Target, Polymerase nucleotidyl transferase domain-containing protein: MAKIIKEKFLINKIILFGSYAYGNPNNNSDIDICIITNDEKRKLEIIREIRKFVIPFLKAPLDLLVYKVEEFKNRAEIKSTIEYKIKNEGILL

Starting antibody Fv, numbered sequentially along each chain: VH: EVQLVESGGGLVQPGGSLRLSCAASEFTVSSNRMSWVRQAPGKGLEWVSVIWYKDFTSYADSVKGRFTISRDNSKNTLYLQMNSLRAEDTGVYYCARIRKKRFDYWGQGTLVTVSS VL: DIQMTQSPSSLSASVGDRVTITCQASQDLDGLLNWYQQKPGKAPKLLIFDDDDLQTGVPSRFSASGSGTDFTFTISSLQPEDIATYYCHQLLYPPYTFGQGTRLEIK

A model of the two together, with the target as the first chain:
């Protein structure tokens, strides 16, 4: 799935986080994905396109965080942010 | 159906402490982003705190250093420990689940009154 | 911190009227704004997410528009059951701030 998303969309990195990366996912758990993109479109457009594309392949609800490259870089430098934890503790796909 | 049930509210004097609980059913608290939101009498909603995976937490400035959000995964329960309570902390406290960048389920709230 | 400024703070309208509420963010939300309804004595309820998508079961008389920093919530034909306080809300970055709320009453 991650490889297909990178081929279809302008994606720099896909990072898995949340219960599927570190915890014990169950039938009610979301799949938590952080996408870092060079795409110039607004985040909501990118989110809607990716959700539409991947929903047929998913067995659990998808929770997407979409960042522009520079946005993620700047947020992830701050230790008190979730982006810092995603960068340092997430699973690069 | 998803349910969130808050408890632990009550009357407390300024400077006192109180611990709120939020019991969840039909989903796992540890697998979801969870938040506390409060509402003073006759006022608007105010976000209080969030807890995320690996126990990442964040707080509103008005409660930083006094309130602690936590969870007990074995009991599927979210907590808010409130210390050094002030009169302005009076209100109804809701717990809520965050999915897809929105609060999709809310509890019915528990009333906290801070008064001498 | 992202500030959310909502107006008006209160509004009185007649059944059948078109009602408009505005919300302004202190920075670009990238289109990720939500609207909640809170009826008296009840917990809030999600109406609209991702700027303009209606939550399941929400009547079509509710709609929203806008992008960036300026957002509009509309009830096309006010009904008696729409008496509530309405909030815009951002979940982009903590602190996750609400607008001040708009209390809607029927004349």
């Amino acid at each position: 799935m991650a490889k297909i998303i990178k081929e279809k969309f302008l994606i720099n990195k896909i990072i898995l986080f949340g219960s599927y990366a570190y915890g014990n996912p169950n039938n009610n758990s979301d799949i938590d994905i952080c996408i870092i993109t060079n795409d110039e479109k607004r985040k909501l457009e990118i989110i809607r396109e990716i959700r539409k594309f991947v929903i047929p392949f998913l067995k659990a609800p998808l929770d997407l965080l979409v960042y522009k490259v520079e946005e993620f870089k700047n947020r992830a430098e701050i230790k008190s942010t979730i982006e810092y934890k995603i960068k340092n503790e997430g699973i690069l796909l | 159906e998803v349910q969130l049930v808050e408890s632990g509210g009550g009357l407390v004097q300024p400077g006192g402490s109180l611990r709120l609980s939020c019991a969840a059913s039909e989903f796992t608290v540890s697998s979801n982003r969870m938040s506390w939101v409060r509402q003073a009498p006759g006022k608007g909603l105010e976000w209080v705190s969030v807890i995320w995976y690996k126990d990442f937490t964040s707080y509103a400035d008005s409660v930083k250093g006094r309130f602690t959000i936590s969870r007990d995964n074995s009991k599927n329960t979210l907590y808010l420990q409130m210390n050094s309570l002030r009169a302005e902390d009076t209100g109804v406290y809701y717990c809520a689940r965050i999915r897809k960048k929105r609060f999709d389920y809310w509890g019915q709230g528990t009333l906290v009154t801070v008064s001498s | 911190d992202i500030q959310m400024t909502q107006s008006p703070s209160s509004l009185s309208a007649s059944v059948g009227d078109r009602v408009t509420i505005t919300c302004q963010a202190s920075q670009d939300l990238d289109g990720l704004l939500n609207w909640y309804q809170q009826k008296p004595g009840k917990a809030p309820k999600l109406l609209i997410f991702d700027d303009d998508d209606l939550q399941t079961g929400v009547p079509s008389r509710f709609s929203a528009s806008g992008s960036g920093t300026d957002f509009t919530f509309t009830i096309s034909s006010l009904q008696p059951e729409d008496i509530a306080t309405y909030y815009c809300h951002q979940l982009l970055y903590p602190p996750y701030t609400f607008g001040q709320g708009t209390r809607l009453e029927i004349k």

All structures and binding effects described here are computed predictions, not laboratory measurements.

## Variant 1

Problem: What happens with VH F27W/Y53N?

Solution: Predicted binding is about unchanged, so the starting design stays. VH Trp27 loses the phenylalanine's contact with target Asn28. VH Tyr53 rests against target Phe17, Gly18, Tyr22 and Ile82, whereas asparagine only grazes the surface. New contacts elsewhere, including VH Trp52 against target Phe17, may compensate.

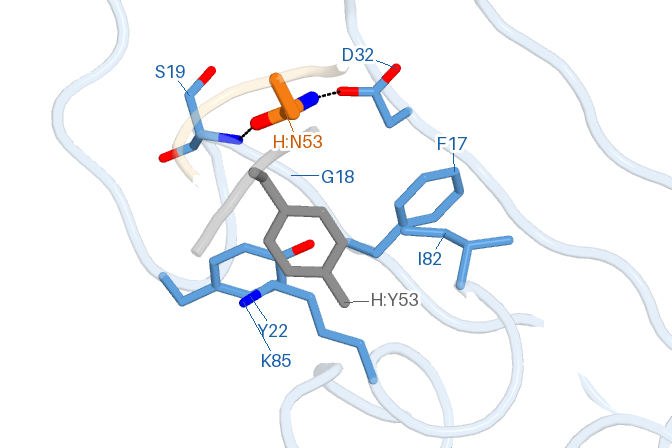
VH Y53N, with the old side chain gray, the new one orange, and target residues including Phe17, Tyr22 and Ile82 blue. In every panel, a dashed line is a polar contact in that particular model; the discussion ignores those that don't recur across predictions.

## Variant 2

Problem: How does VL D53N fare?

Solution: It is predicted to weaken binding and is dropped. VL Asp53 forms a salt bridge with target Arg48, which neutral asparagine cannot do. The variant has no reliable modelled pose, so whether lost charge or the amide itself is responsible is unclear.

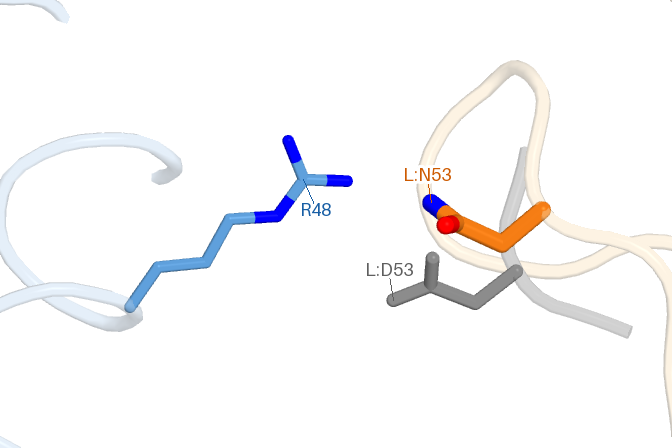
VL D53N beside target Arg48.

## Variant 3

Problem: What follows from VH S31G/VL Y93F?

Solution: The pair is predicted to diminish binding greatly and is set aside. Both changes remove a hydrogen-bonding hydroxyl: VH Ser31 bonds to target Ser29, and VL Tyr93 to target Glu71. Either loss could matter, but the new pose is uncertain and neither change is tested alone.

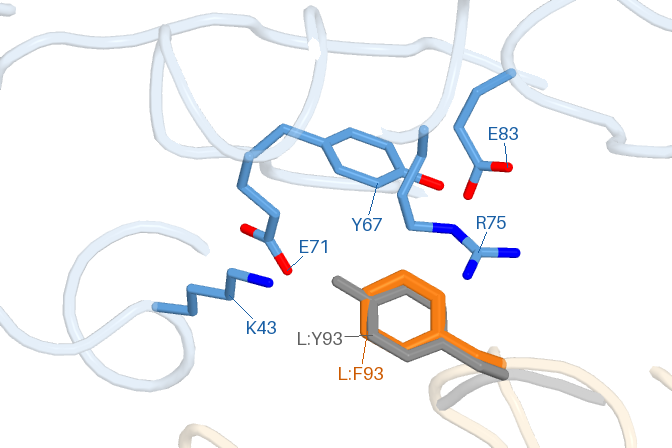
VL Y93F near target Tyr67, Glu71 and Arg75.

## Variant 4

Problem: What do two arginines, VH S31R/VL D50R, do?

Solution: They are predicted to weaken binding sharply and are not kept. VH Ser31 is a small residue against target Ser29, while VL Asp50 pairs with target Arg51. Crowding at the first site and charge repulsion at the second are plausible, though no dependable structure confirms either.

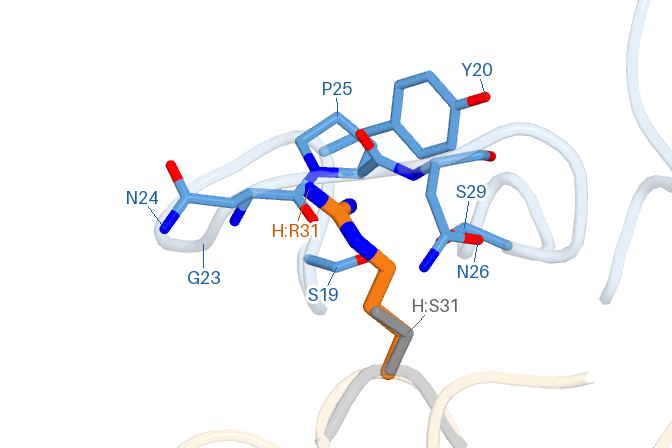
VH S31R, laid onto the earlier design's pose, near target Asn26 and Ser29.

## Variant 5

Problem: How does VH F56T/VL D53S compare with the start?

Solution: This variant is predicted to diminish binding greatly and is discarded. Threonine removes the VH ring lying against target Ser80, Thr81, Ile82 and Lys85, and serine removes the VL charge paired with target Arg48. With an unreliable pose, this result cannot separate their effects.

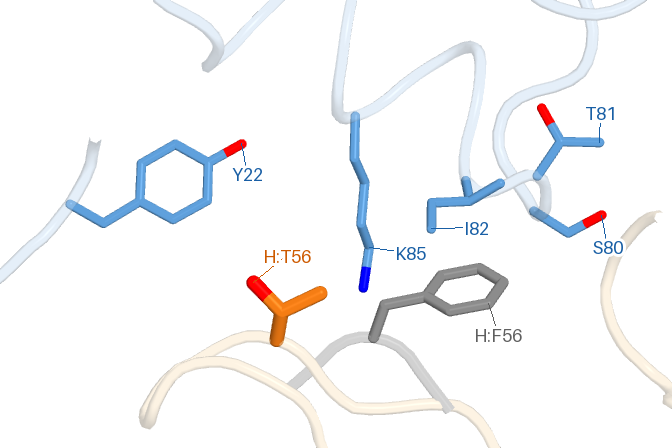
VH F56T beside target Ser80, Thr81, Ile82 and Lys85.

## Variant 6

Problem: What is the effect of VH T28K?

Solution: Predicted binding holds roughly steady, and the change is not adopted. VH Thr28 hydrogen-bonds to target Asn26, which lysine merely brushes. That bond therefore appears dispensable.

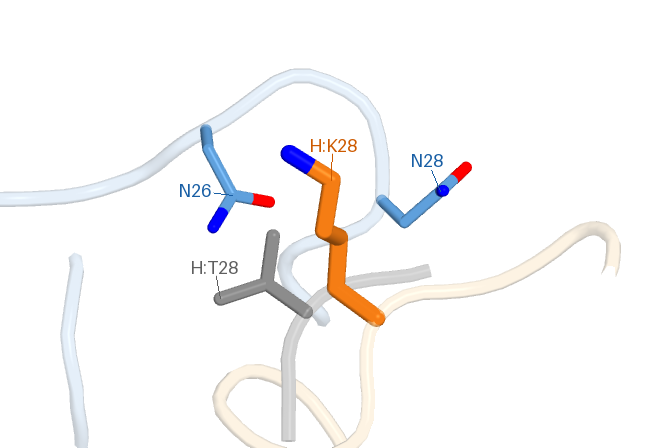
VH T28K near target Asn26 and Asn28.

## Variant 7

Problem: What comes of exchanging positive residues in VH R33K?

Solution: Binding is predicted to stay much the same, so arginine remains. Lysine preserves the salt bridge to target Asp63 and adds one to target Asp32. Either positive side chain seems to suit this acidic patch, and the extra pairing brings no clear gain.

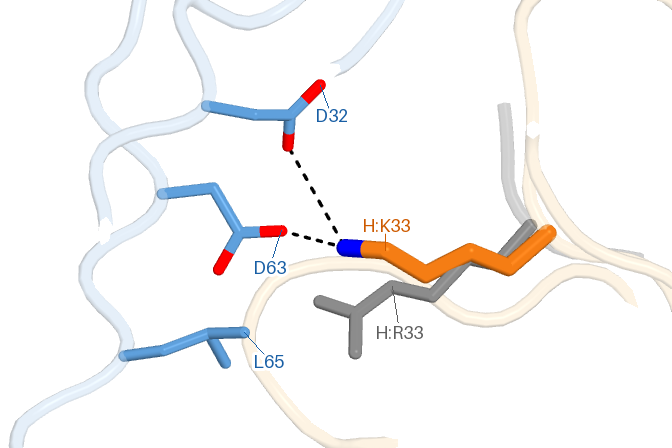
VH R33K with target Asp32, Asp63 and Leu65.

## Variant 8

Problem: How does the design respond to VH T28L/R33H?

Solution: These changes are predicted to weaken binding severely and are left behind. Leucine cannot hydrogen-bond to target Asn26, and the shorter, mostly neutral histidine is a poor partner for target Asp63. Variant 6 makes the lost charge the likelier cause, but the pose is uncertain and leucine may contribute.

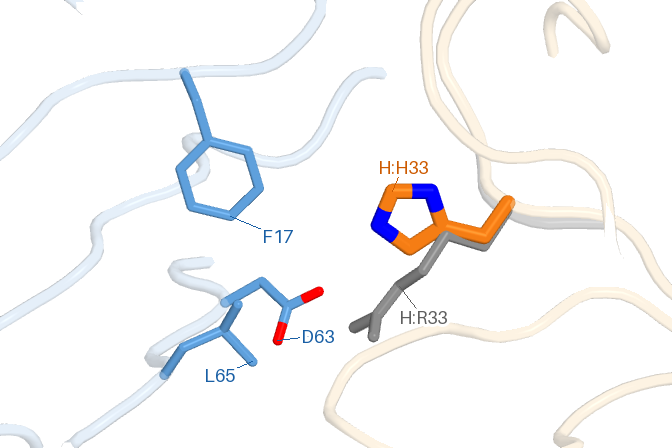
VH R33H, laid onto the earlier design's pose, near target Phe17, Asp63 and Leu65.

## Variant 9

Problem: What does reversing a charge with VH K100D do?

Solution: The reversal is predicted to boost binding, giving the best design so far. VH Lys100 only skims target Arg51 and its surroundings, whereas aspartate forms a salt bridge with that arginine. The attraction apparently outweighs having target Asp63 nearby. VH Tyr53 also gains a hydrogen bond to the backbone of target Ile86.

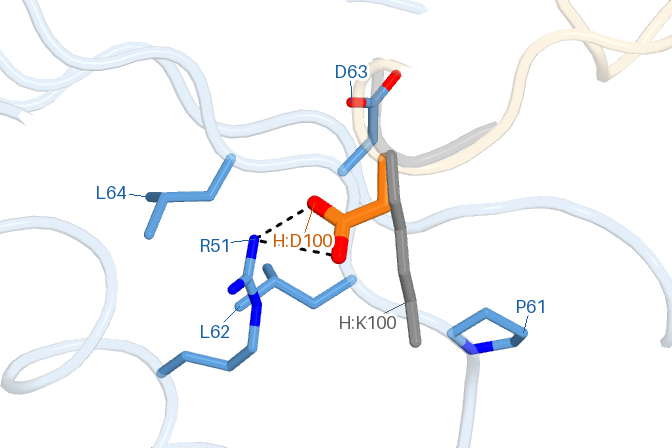
VH K100D among target Arg51, Asp63 and Leu64.

## Variant 10

Problem: With VH Asp100 in place, what does VH R99N/VL Y93H do?

Solution: It is predicted to diminish binding steeply and is rejected. Asparagine gives up the charge that pairs VH Arg99 with target Asp30. Histidine may not reproduce the bond from VL Tyr93 to target Glu71, or its fit against target Arg75. Without a trustworthy pose, both explanations remain open.

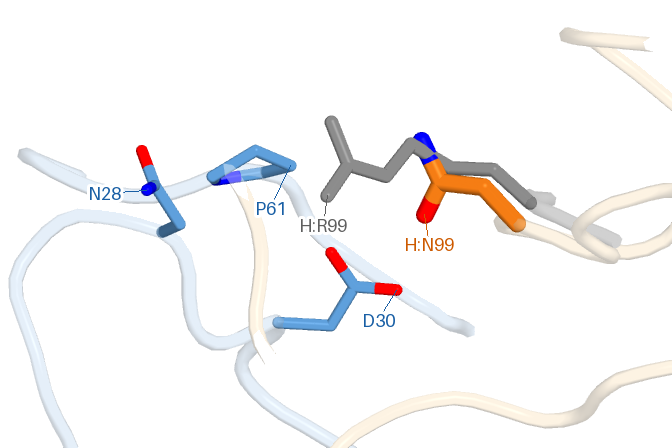
VH R99N near target Asn28, Asp30 and Pro61.

## Variant 11

Problem: What results from lengthening an acid with VL D28E?

Solution: Predicted binding hardly moves, and aspartate stays. VL Asp28 forms a salt bridge with target Arg42, while glutamate finds no lasting partner. That bridge probably contributes little.

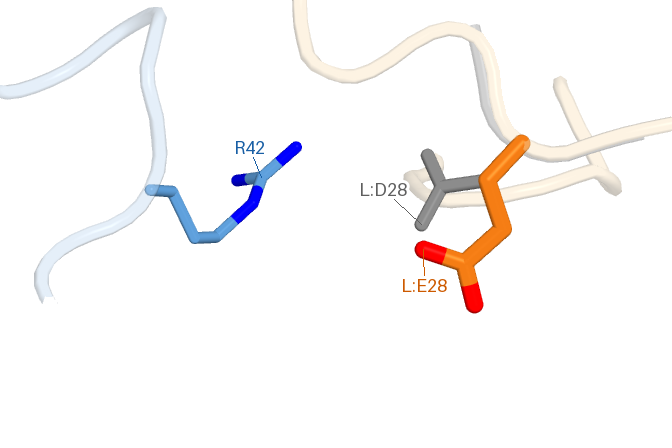
VL D28E beside target Arg42.

## Variant 12

Problem: How does VH N32Y turn out?

Solution: It is predicted to leave binding about level and is not carried forward. VH Asn32 lightly contacts target Asn28 and Asp30, and tyrosine adds a hydrogen bond to the backbone of the former. Meanwhile VH Tyr53 loses contact with target Ile82 and Ile86, perhaps cancelling the gain.

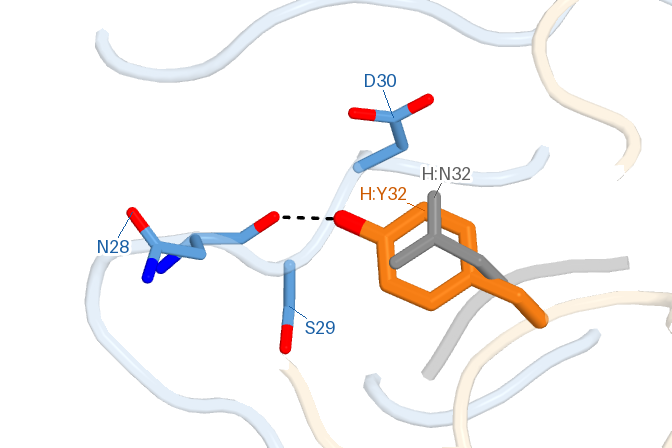
VH N32Y near target Asn28, Ser29 and Asp30.

## Variant 13

Problem: What happens with VH N32K/VL D51E?

Solution: Together they are predicted to strengthen binding, and both join the best design so far. VH Lys32 turns a faint contact with target Asp30 into a salt bridge. VL Glu51 stays against target Leu44 and reaches target Arg42, although it also nears target Glu45. The new charge pairs may outweigh that repulsion and the loss of VH Tyr53's contact with target Ile82, but neither change can be credited alone.

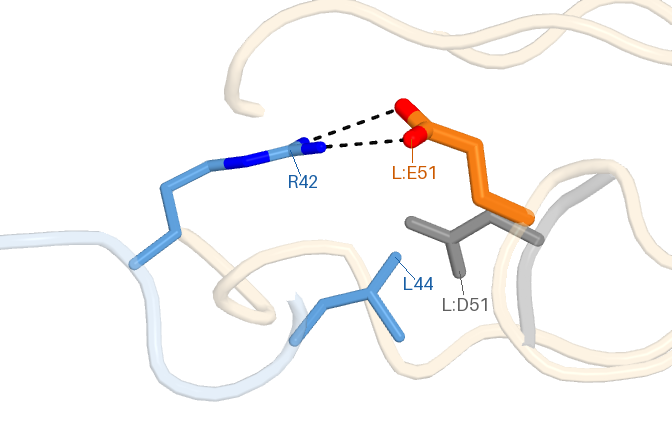
VL D51E with target Arg42 and Leu44.

## Variant 14

Problem: How does VH F56Y/VL D30V affect the updated design?

Solution: The combination is predicted to diminish binding and is dropped. VH Tyr56 keeps most of the ring's contacts and hydrogen-bonds to the backbone of target Ser80. VL Val30 still meets target Lys43, but loses aspartate's contact with target Arg42 and the backbone hydrogen bond to target Leu44. VL Leu32 also loses its hold on target Lys43 and Leu44. A loosened VL loop may be the cause, though neither change is isolated.

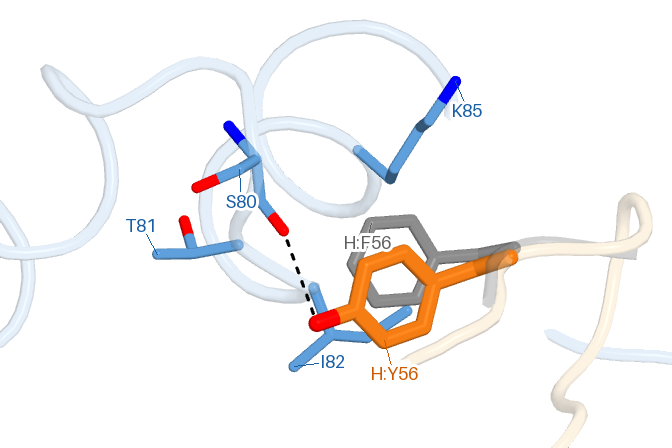
VH F56Y beside target Ser80, Thr81, Ile82 and Lys85.

## Variant 15

Problem: What does VL D53S do by itself?

Solution: Serine is predicted to boost binding and is kept. A hydrogen bond replaces the salt bridge to target Arg48, which still pairs with VL Asp52. VL Glu51 also no longer sits close to target Glu45, possibly easing repulsion. Since asparagine fares poorly here, small size or the intervening changes may matter more than neutrality. The result also points toward VH F56T as the liability in variant 5, although the backgrounds differ.

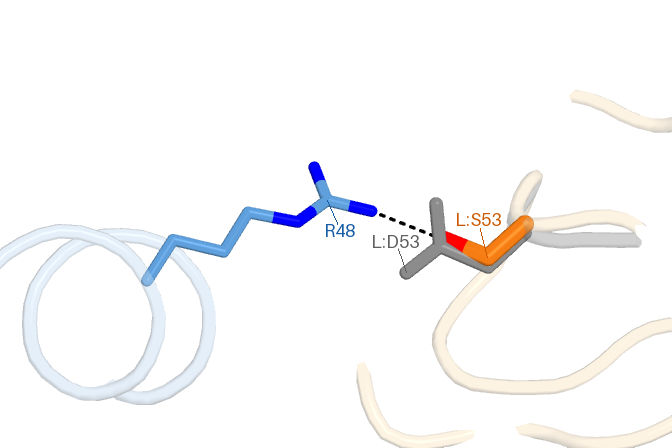
VL D53S beside target Arg48.

## The resulting design

Variant 15 is the best overall, carrying VH N32K/K100D and VL D51E/D53S. These changes are predicted to strengthen binding greatly over the start, with moderate confidence in the modelled interface.

Final sequence: VH: EVQLVESGGGLVQPGGSLRLSCAASEFTVSSKRMSWVRQAPGKGLEWVSVIWYKDFTSYADSVKGRFTISRDNSKNTLYLQMNSLRAEDTGVYYCARIRDKRFDYWGQGTLVTVSS VL: DIQMTQSPSSLSASVGDRVTITCQASQDLDGLLNWYQQKPGKAPKLLIFDEDSLQTGVPSRFSASGSGTDFTFTISSLQPEDIATYYCHQLLYPPYTFGQGTRLEIK

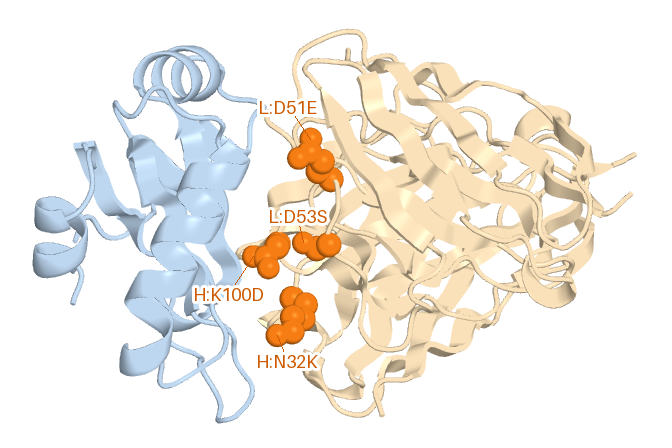
The whole final complex, with the target pale blue, the binder pale orange and side chains that differ from the start as orange spheres.

## What this target wants

The predictions favor matching charges patch by patch. Positive side chains at VH 32, 33 and 99 meet target Asp30 and Asp63. Acids at VH 100, VL 51 and VL 52 meet target Arg51, Arg42 and Arg48 respectively, while VL 53 does best with a small, hydrogen-bonding serine.

They also favor keeping the rings of VH Trp52 and Phe56 around target Ile82, and VL Tyr93 with its hydroxyl on target Glu71. VL Asp30, Leu32 and Asp50 hold the region around target Leu44. VH 28 and VL 28 each tolerate the loss of a polar contact.

The predictions disfavor asparagine at VL 53. On the less certain evidence of paired changes, they also argue against removing the positive charge at VH 33 or 99, losing the ring at VH 56, reversing the charge at VL 50, or replacing VH Ser31, VL Asp30 or VL Tyr93.